The target was an anticodon-binding domain-containing protein from Actinomycetota, possibly a single domain of it. Its site spanned helices, strands and loops, mixing hydrophobic side chains with charged ones.

The target sequence: MVYLFCHNLLPYVIEPAAGLTRSLMAFMVDAYTEDEAPNAKAGVDKRTVLKLDPRLSPVKVAGLPLSRNSDLSPKARDLAAQLRQWWNVDFDDAQAIGKRYRRQDEIGTPFCVTVDFDSPDDNAVTVRERDTMAQERVSIDKVKEYLGGKLLGC

The starting binder, a nanobody: QVQLQESGGGLVQPGGSLRLSCAASGFTISKHSMYWVRQAPEKGLEWVSTISSRRGLTYYADSVKGRFTVSRDNAKNTLYLQMNSLKPEDAAQYYCAKRDYGYYDDDLGYRGQGTQVTVSS

The two are predicted to dock like this:
Amino acid sequence: MVYLFCHNLLPYVIEPAAGLTRSLMAFMVDAYTEDEAPNAKAGVDKRTVLKLDPRLSPVKVAGLPLSRNSDLSPKARDLAAQLRQWWNVDFDDAQAIGKRYRRQDEIGTPFCVTVDFDSPDDNAVTVRERDTMAQERVSIDKVKEYLGGKLLGC
Amino acid sequence: QVQLQESGGGLVQPGGSLRLSCAASGFTISKHSMYWVRQAPEKGLEWVSTISSRRGLTYYADSVKGRFTVSRDNAKNTLYLQMNSLKPEDAAQYYCAKRDYGYYDDDLGYRGQGTQVTVSS
């Protein structure tokens, strides 16, 4: 089941109502994708992902700790709160990191930012891109600039 | 290719000690953050301890701080968890894990069968 978040979204168009409903269905059908993601056993798993244009994604960024604990969760929550000044940002520390990626892919979140146990050493986080699943290590001080370049008009 | 083999579990009395080992192959253990997690029959998966890749900093869940020590032997490519002052609530299946970016599955590199720790008088 795909949910569309409508708060603070510029693409949400109410008029005309019948055209909006059909357009939303077309966007969801077009974006809905099943592809493959690498798993920990050198194989692949099926992935369900909503490949929405980022302008249409209800959540733009998810801030995630690698695991829920007192060393990582506050830092991830603080980073998410910082980024909320610019975008609709989710924070999620439930379950394993892979399940969090899965949930974000399924709702179309284009980027996840993960604070891990190396973050205190290098002051950096991992930014994961939804469609490619590519990850890049980005300094915490530059995350807003990095995401700003990726999320034009959001 | 990446393989993790846990060992060293067993039955111990409360207050006792065990040392768990995790033999790694297919990668260099010192280049990655390494994790211990555990699962008790009536609980979900619980993070226990981590050693960071670069500086080897150690982190512990509140429930085990002061009692457990994570370490690694880079020459043997092996991760250890020294568990002292064991309590009945520490009884669980223990797993070591390696973080890999881009995995879609639900685990932090939960790879082996684990090793059982049982605490009873």
């Amino acid at each position: 089941m795909v949910y569309l978040f409508c708060h603070n979204l510029l693409p949400y168009v109410i008029e005309p109502a019948a055209g909006l409903t059909r357009s939303l269905m077309a966007f969801m059908v077009d974006a809905y994708t099943e592809d493959e993601a690498p798993n920990a056993k050198a194989g692949v798993d099926k992935r369900t992902v909503l490949k929405l244009d980022p302008r249409l994604s209800p959540v733009k960024v998810a801030g995630l700790p690698l695991s829920r604990n007192s060393d990582l969760s506050p830092k991830a929550r603080d980073l998410a709160a910082q980024l909320r000044q610019w975008w609709n940002v989710d924070f999620d520390d439930a379950q394993a990191i892979g399940k969090r990626y899965r949930r974000q892919d399924e709702i179309g979140t284009p980027f996840c930012v993960t604070v891990d146990f190396d973050s205190p050493d290098d002051n950096a986080v991992t930014v994961r891109e939804r469609d490619t699943m590519a990850q890049e290590r980005v300094s915490i001080d530059k995350v807003k600039e990095y995401l700003g370049g990726k999320l034009l008009g959001c | 290719q990446v393989q993790l083999q846990e060992s060293g579990g067993g039955l111990v009395q409360p207050g006792g000690s065990l040392r768990l080992s995790c033999a790694a192959s297919g990668f260099t253990i010192s280049k990655h953050s390494m994790y211990w997690v555990r699962q008790a029959p009536e609980k979900g998966l619980e993070w226990v301890s981590t050693i960071s890749s670069r500086r080897g900093l150690t982190y512990y869940a509140d429930s085990v701080k002061g009692r457990f020590t994570v370490s690694r032997d880079n020459a043997k490519n092996t991760l250890y968890l020294q568990m002292n002052s064991l309590k009945p609530e520490d009884a669980a299946q223990y797993y070591c894990a390696k973080r890999d970016y881009g995995y879609y599955d639900d685990d932090l590199g939960y790879r082996g069968q684990g090793t059982q720790v049982t605490v009873s008088s």

All structures and binding outcomes here were predicted computationally, and none was measured in an assay. Numbering ran sequentially along each chain, not by an antibody scheme.

In the first step, Thr50Arg + Ser52Thr + Tyr59Arg gave a predicted affinity that trailed that of the starting design. In CDR2, Thr50 and Tyr59 had rested against target Phe117, while Ser52 hydrogen-bonded to target Asp121. Arginines may have suited that aromatic surface poorly, but the variant could not be placed reliably, and the starting design stayed.

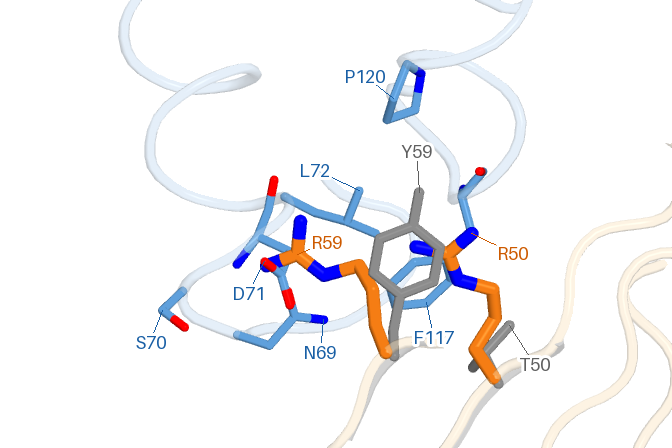
Tyr59Arg and Thr50Arg laid onto the earlier pose near target Asp71 and Phe117, with old side chains gray, new ones orange and target residues blue. Throughout, dashed lines are the polar contacts of just the one model drawn; a bond that most other predictions lack is treated as absent in the text.

Leu57Lys + Asp106Thr improved predicted binding and became the best design so far. Position 57 had only grazed target Asp121, and lysine found no steady partner. In CDR3, residue 106 traded a salt bridge with target Arg102 for packing against target Pro38, Asn39 and Ala40. Its neighbors also gained contacts, so the loop may have settled better.

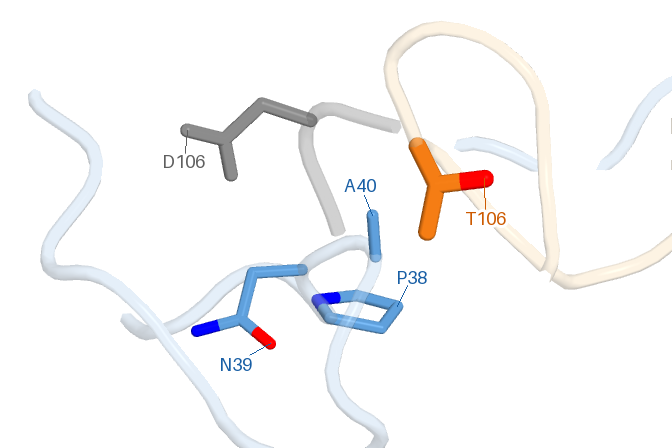
Asp106Thr beside target Pro38, Asn39 and Ala40, with the old binder laid onto the new pose.

Carrying Tyr59Ile + Gly102Ser, the binder was predicted to be greatly impaired relative to that new best design. Tyr59 had lain against target Asp71 and Phe117, and Gly102 had shared a backbone hydrogen bond with target Gln135. No trustworthy pose emerged to show what replaced those contacts.

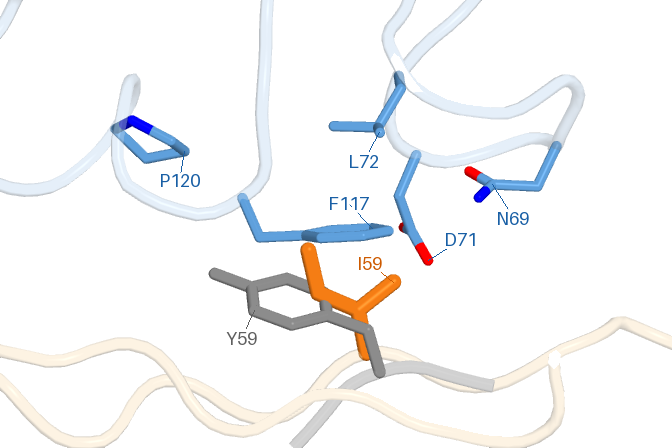
Tyr59Ile near target Asp71, Phe117 and Pro120.

The computed affinity conferred by Ser33Ala + Thr106Asp + Gly109Ala exceeded that of the best design so far, and all three were carried forward. Residue 33 lost its hydrogen bond to target Asp118, the restored Asp106 had no steady contact, and Ala109 packed against target Ala40. The pose shifted, bringing binder Tyr101 against target Leu66, Tyr101 and Thr114. That seating may have outweighed the losses, though no single substitution could be credited.

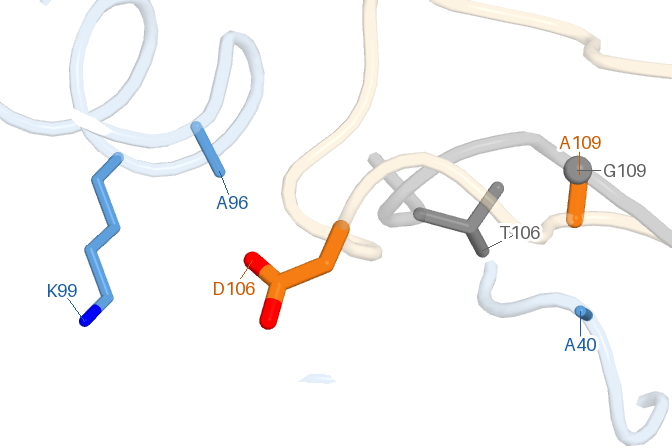
Thr106Asp and Gly109Ala near target Ala40, Ala96 and Lys99, with the old binder laid onto the new pose.

Tyr101Pro + Gly102Tyr + Asp106Gly sharply reduced modelled binding. Binder Tyr101 had combined its packing with hydrogen bonds to target Asp116 and Thr126, whereas proline held on only to target Gln135. Residue 102 lost its backbone hydrogen bond to target Arg128, and position 106 remained without a partner. Emptying the tyrosine's site was a likely cost.

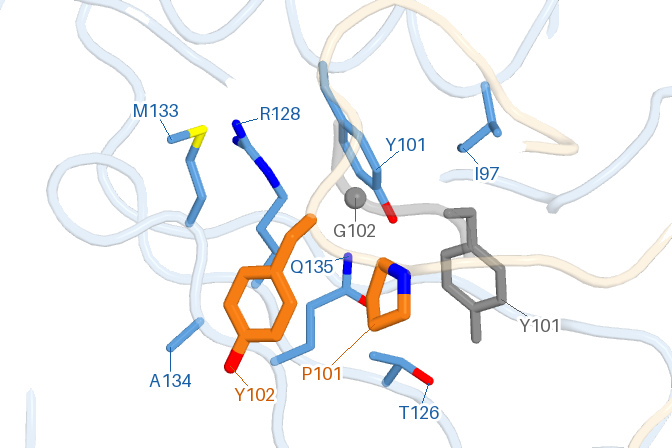
Tyr101Pro and Gly102Tyr among target Tyr101, Thr126, Arg128 and Gln135.

With Tyr35Phe + Gly102Glu, predicted binding deteriorated badly against the best design so far. Phe35 preserved the packing on target Leu66 and Phe117. Glu102, however, lost the bond to target Arg128, and neighboring binder Tyr101 lost part of its hold, suggesting that a side chain at 102 disturbed the loop.

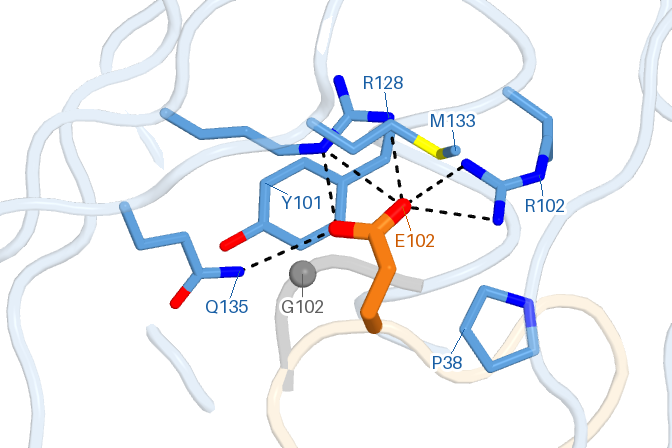
Gly102Glu near target Arg128, Met133 and Gln135.

Carrying Arg99Asp + Asp106Gly, the binder was impaired in computed binding. Arg99 had leaned on target Leu66, while aspartate put a negative charge near target Asp118, probably causing repulsion. Gly106 only brushed target Gly98, and binder Gly102 lost its bond to target Arg128.

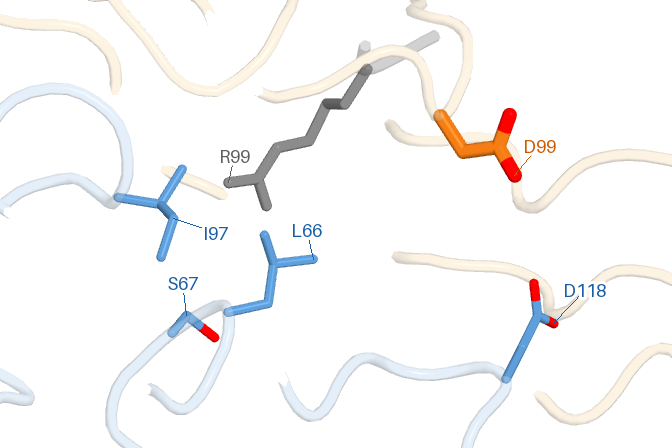
Arg99Asp near target Leu66 and Asp118.

The predicted affinity with Ser52Thr + Arg54Lys fell far behind that of the best design so far. Residue 52 exchanged its hydrogen bond to target Asp121 for packing on target Phe117, and residue 54 left target Asp122. Threonine's extra methyl group may have kept its hydroxyl from meeting the aspartate.

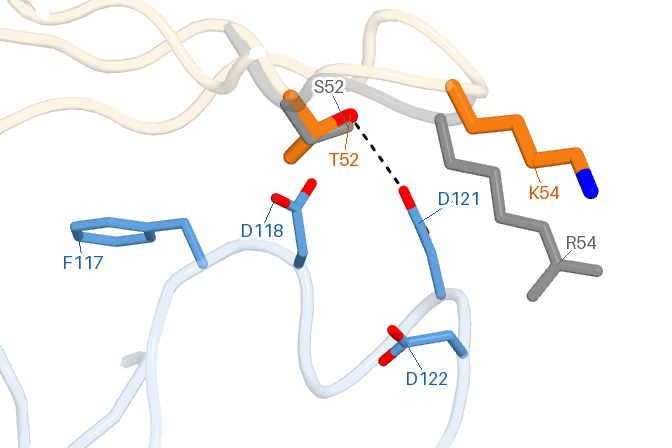
Ser52Thr and Arg54Lys beside target Phe117, Asp118, Asp121 and Asp122.

In the next step, Arg54Lys + Arg99Leu reduced modelled binding. Lys54 only skimmed target Asp118, Asp121 and Asp122, while Leu99 packed on target Leu66 as arginine had. Packing alone may have been insufficient at 99, where a positive charge could complement the nearby acidic loop.

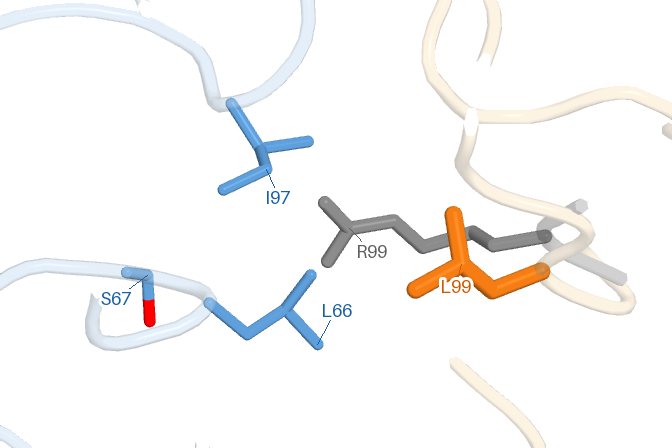
Arg99Leu near target Leu66, Ser67 and Ile97.

With Tyr59Phe + Tyr101Leu, binding was predicted to deteriorate. Phe59 kept its contacts with target Asp71 and Phe117 and added Pro120. Leu101 still touched target Thr114 and Thr126, but it no longer reached target Leu66 or Tyr101 and had no hydroxyl for hydrogen bonding. Those losses seemed the likelier cause.

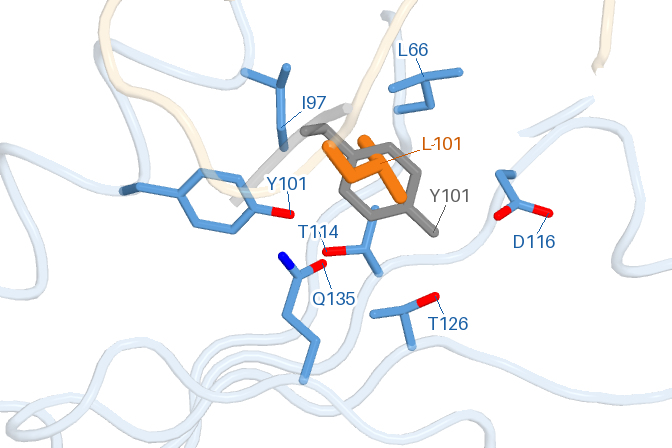
Tyr101Leu among target Leu66, Tyr101, Thr114, Asp116 and Thr126.

Carrying Tyr35Phe + Tyr59Lys + Gly102Gln, the binder was severely impaired in predicted binding. The substitutions altered both tyrosines that had lain against target Phe117, and the glycine that had bonded to target Arg128. With the pose uncertain, the new contacts could not be read.

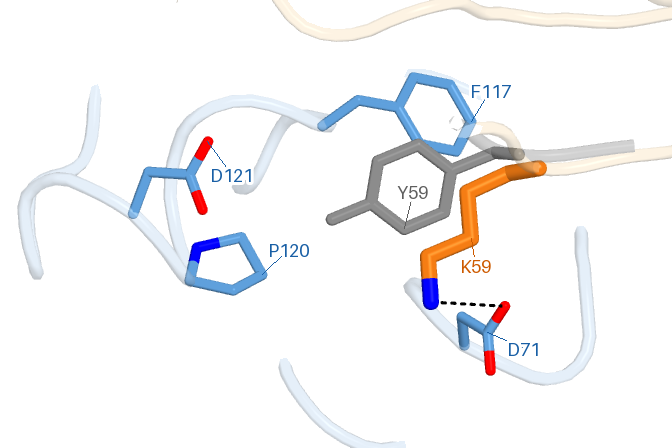
Tyr59Lys near target Asp71, Phe117 and Asp121.

The modelled affinity conferred by Thr50Val + Tyr59Phe + Tyr103Leu trailed that of the best design so far by a wide margin. Val50 and Phe59 retained their packing on target Phe117, while residue 103 moved from target Pro38 to Asn39 and Ala40. Binder Tyr101 lost some packing and its bond to target Thr126, so part of the damage may have been indirect.

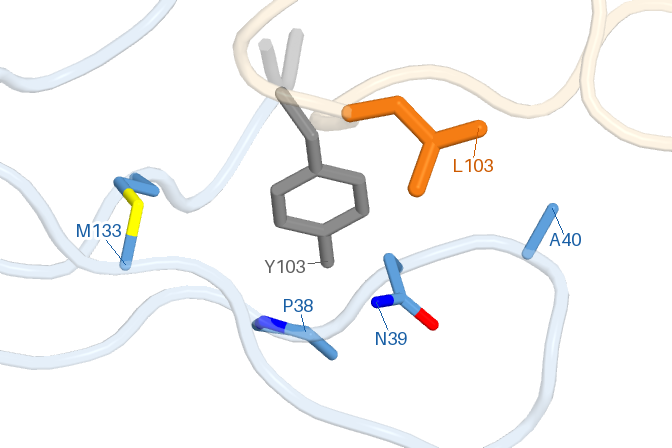
Tyr103Leu beside target Pro38, Asn39, Ala40 and Met133.

Arg54Lys + Ala109Tyr improved computed binding, and the pair was carried forward. Their own contacts did not explain it, since residue 54 gave up target Asp122 and residue 109 gave up target Ala40. Elsewhere, binder Leu108 settled on that alanine, and binder Asp106 gained a salt bridge to target Lys99 and a hydrogen bond to the backbone of target Gly98. The benefit may have come from this adjustment of CDR3.

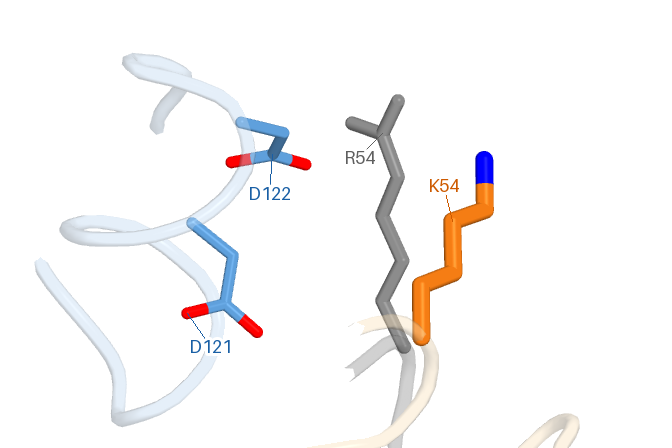
Arg54Lys near target Asp121 and Asp122.

With Lys57Leu + Leu108Ala, predicted binding held about steady, and the best design so far stayed in place. Leu57 packed against target Pro120 and Asp121, where lysine had made only glancing contact, while Ala108 barely reached target Ala40. Gains in CDR2 may have offset losses in CDR3.

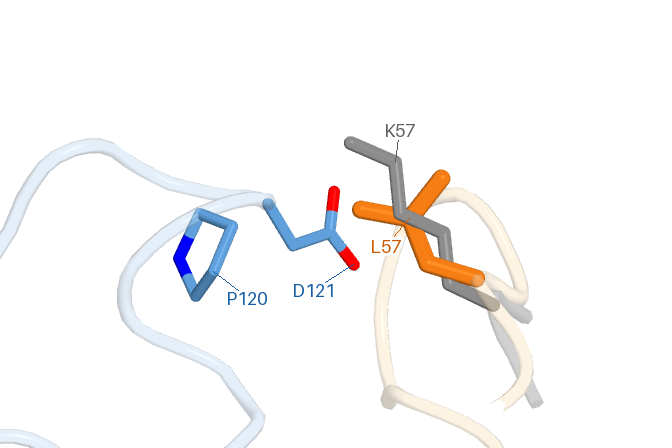
Lys57Leu beside target Pro120 and Asp121.

Carrying Ser53Thr + Tyr104Trp, the binder was expected to bind far more weakly. Thr53 kept the hydrogen bonds to target Asp118. Tyr104 had nestled among target Arg47, Tyr101, Arg102 and Asp105, hydrogen-bonding to the last, whereas tryptophan lay against target Pro38 and Met133. The pose shifted and binder Tyr101 lost packing, perhaps because the larger ring did not fit the old site.

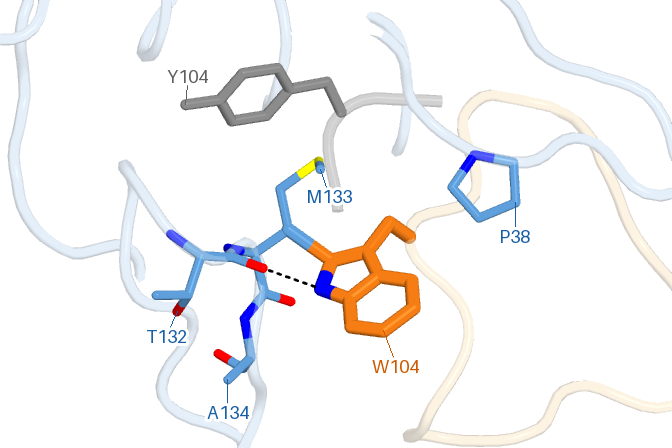
Tyr104Trp near target Pro38 and Met133, with the old binder laid onto the new pose.

The predicted affinity with Tyr59Val + Gly102Tyr fell far below that of the best design so far. Val59 kept target Phe117 but lost target Asp71. Tyr102 packed against target Leu66, Ile97, Tyr101 and Thr126 and bonded to target Asp116, while binder Tyr101 lost packing there. The new ring apparently displaced its neighbor, and the backbone bond to target Arg128 was gone.

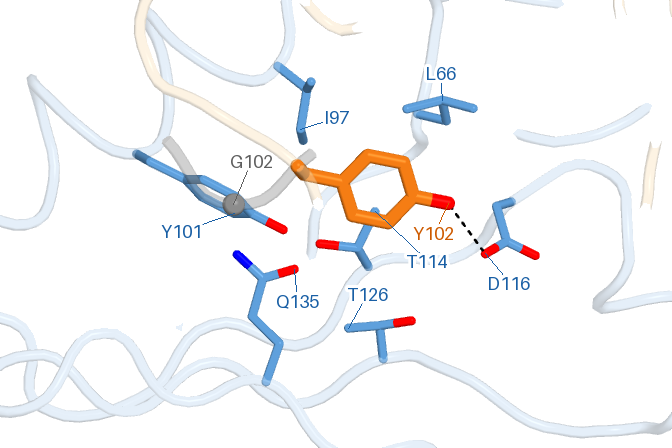
Gly102Tyr among target Leu66, Ile97, Tyr101, Asp116 and Thr126.

The best design overall was the one that took on Arg54Lys + Ala109Tyr. It differed from the start by Ser33Ala + Arg54Lys + Leu57Lys + Gly109Tyr, had a confidently modelled interface, and was predicted to bind far better.

Its sequence: QVQLQESGGGLVQPGGSLRLSCAASGFTISKHAMYWVRQAPEKGLEWVSTISSKRGKTYYADSVKGRFTVSRDNAKNTLYLQMNSLKPEDAAQYYCAKRDYGYYDDDLYYRGQGTQVTVSS

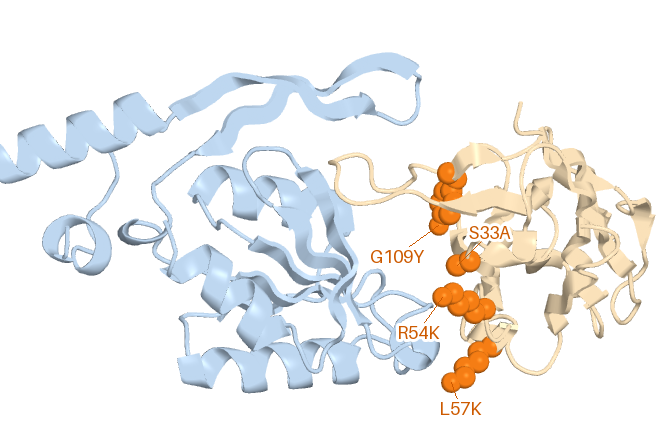
The whole final complex, with the target pale blue, the binder pale orange and side chains that differ from the start as orange spheres.

So what did this target want from a binder? Substitutions always came in groups, so each preference was an inference. In CDR3, the predictions favored tyrosine at 101, its ring packed and its hydroxyl bonded to target Asp116 and Thr126. They favored glycine at 102, with its backbone meeting target Arg128, and tyrosine at 104, bonded to target Asp105. Binder Arg99, Tyr103 and Asp106 supported these by reaching target Leu66, Pro38 and Lys99, respectively.

In CDR2, the predictions favored Thr50 and Tyr59 against target Phe117, and small serines at 52 and 53 for target Asp121 and Asp118. Binder positions 54, 57 and 109 had more room for change. What the predictions disfavored were variants with any side chain at 102, a replacement for binder Tyr59 or Tyr101, an acidic or uncharged residue at 99, or a bulkier ring at 104.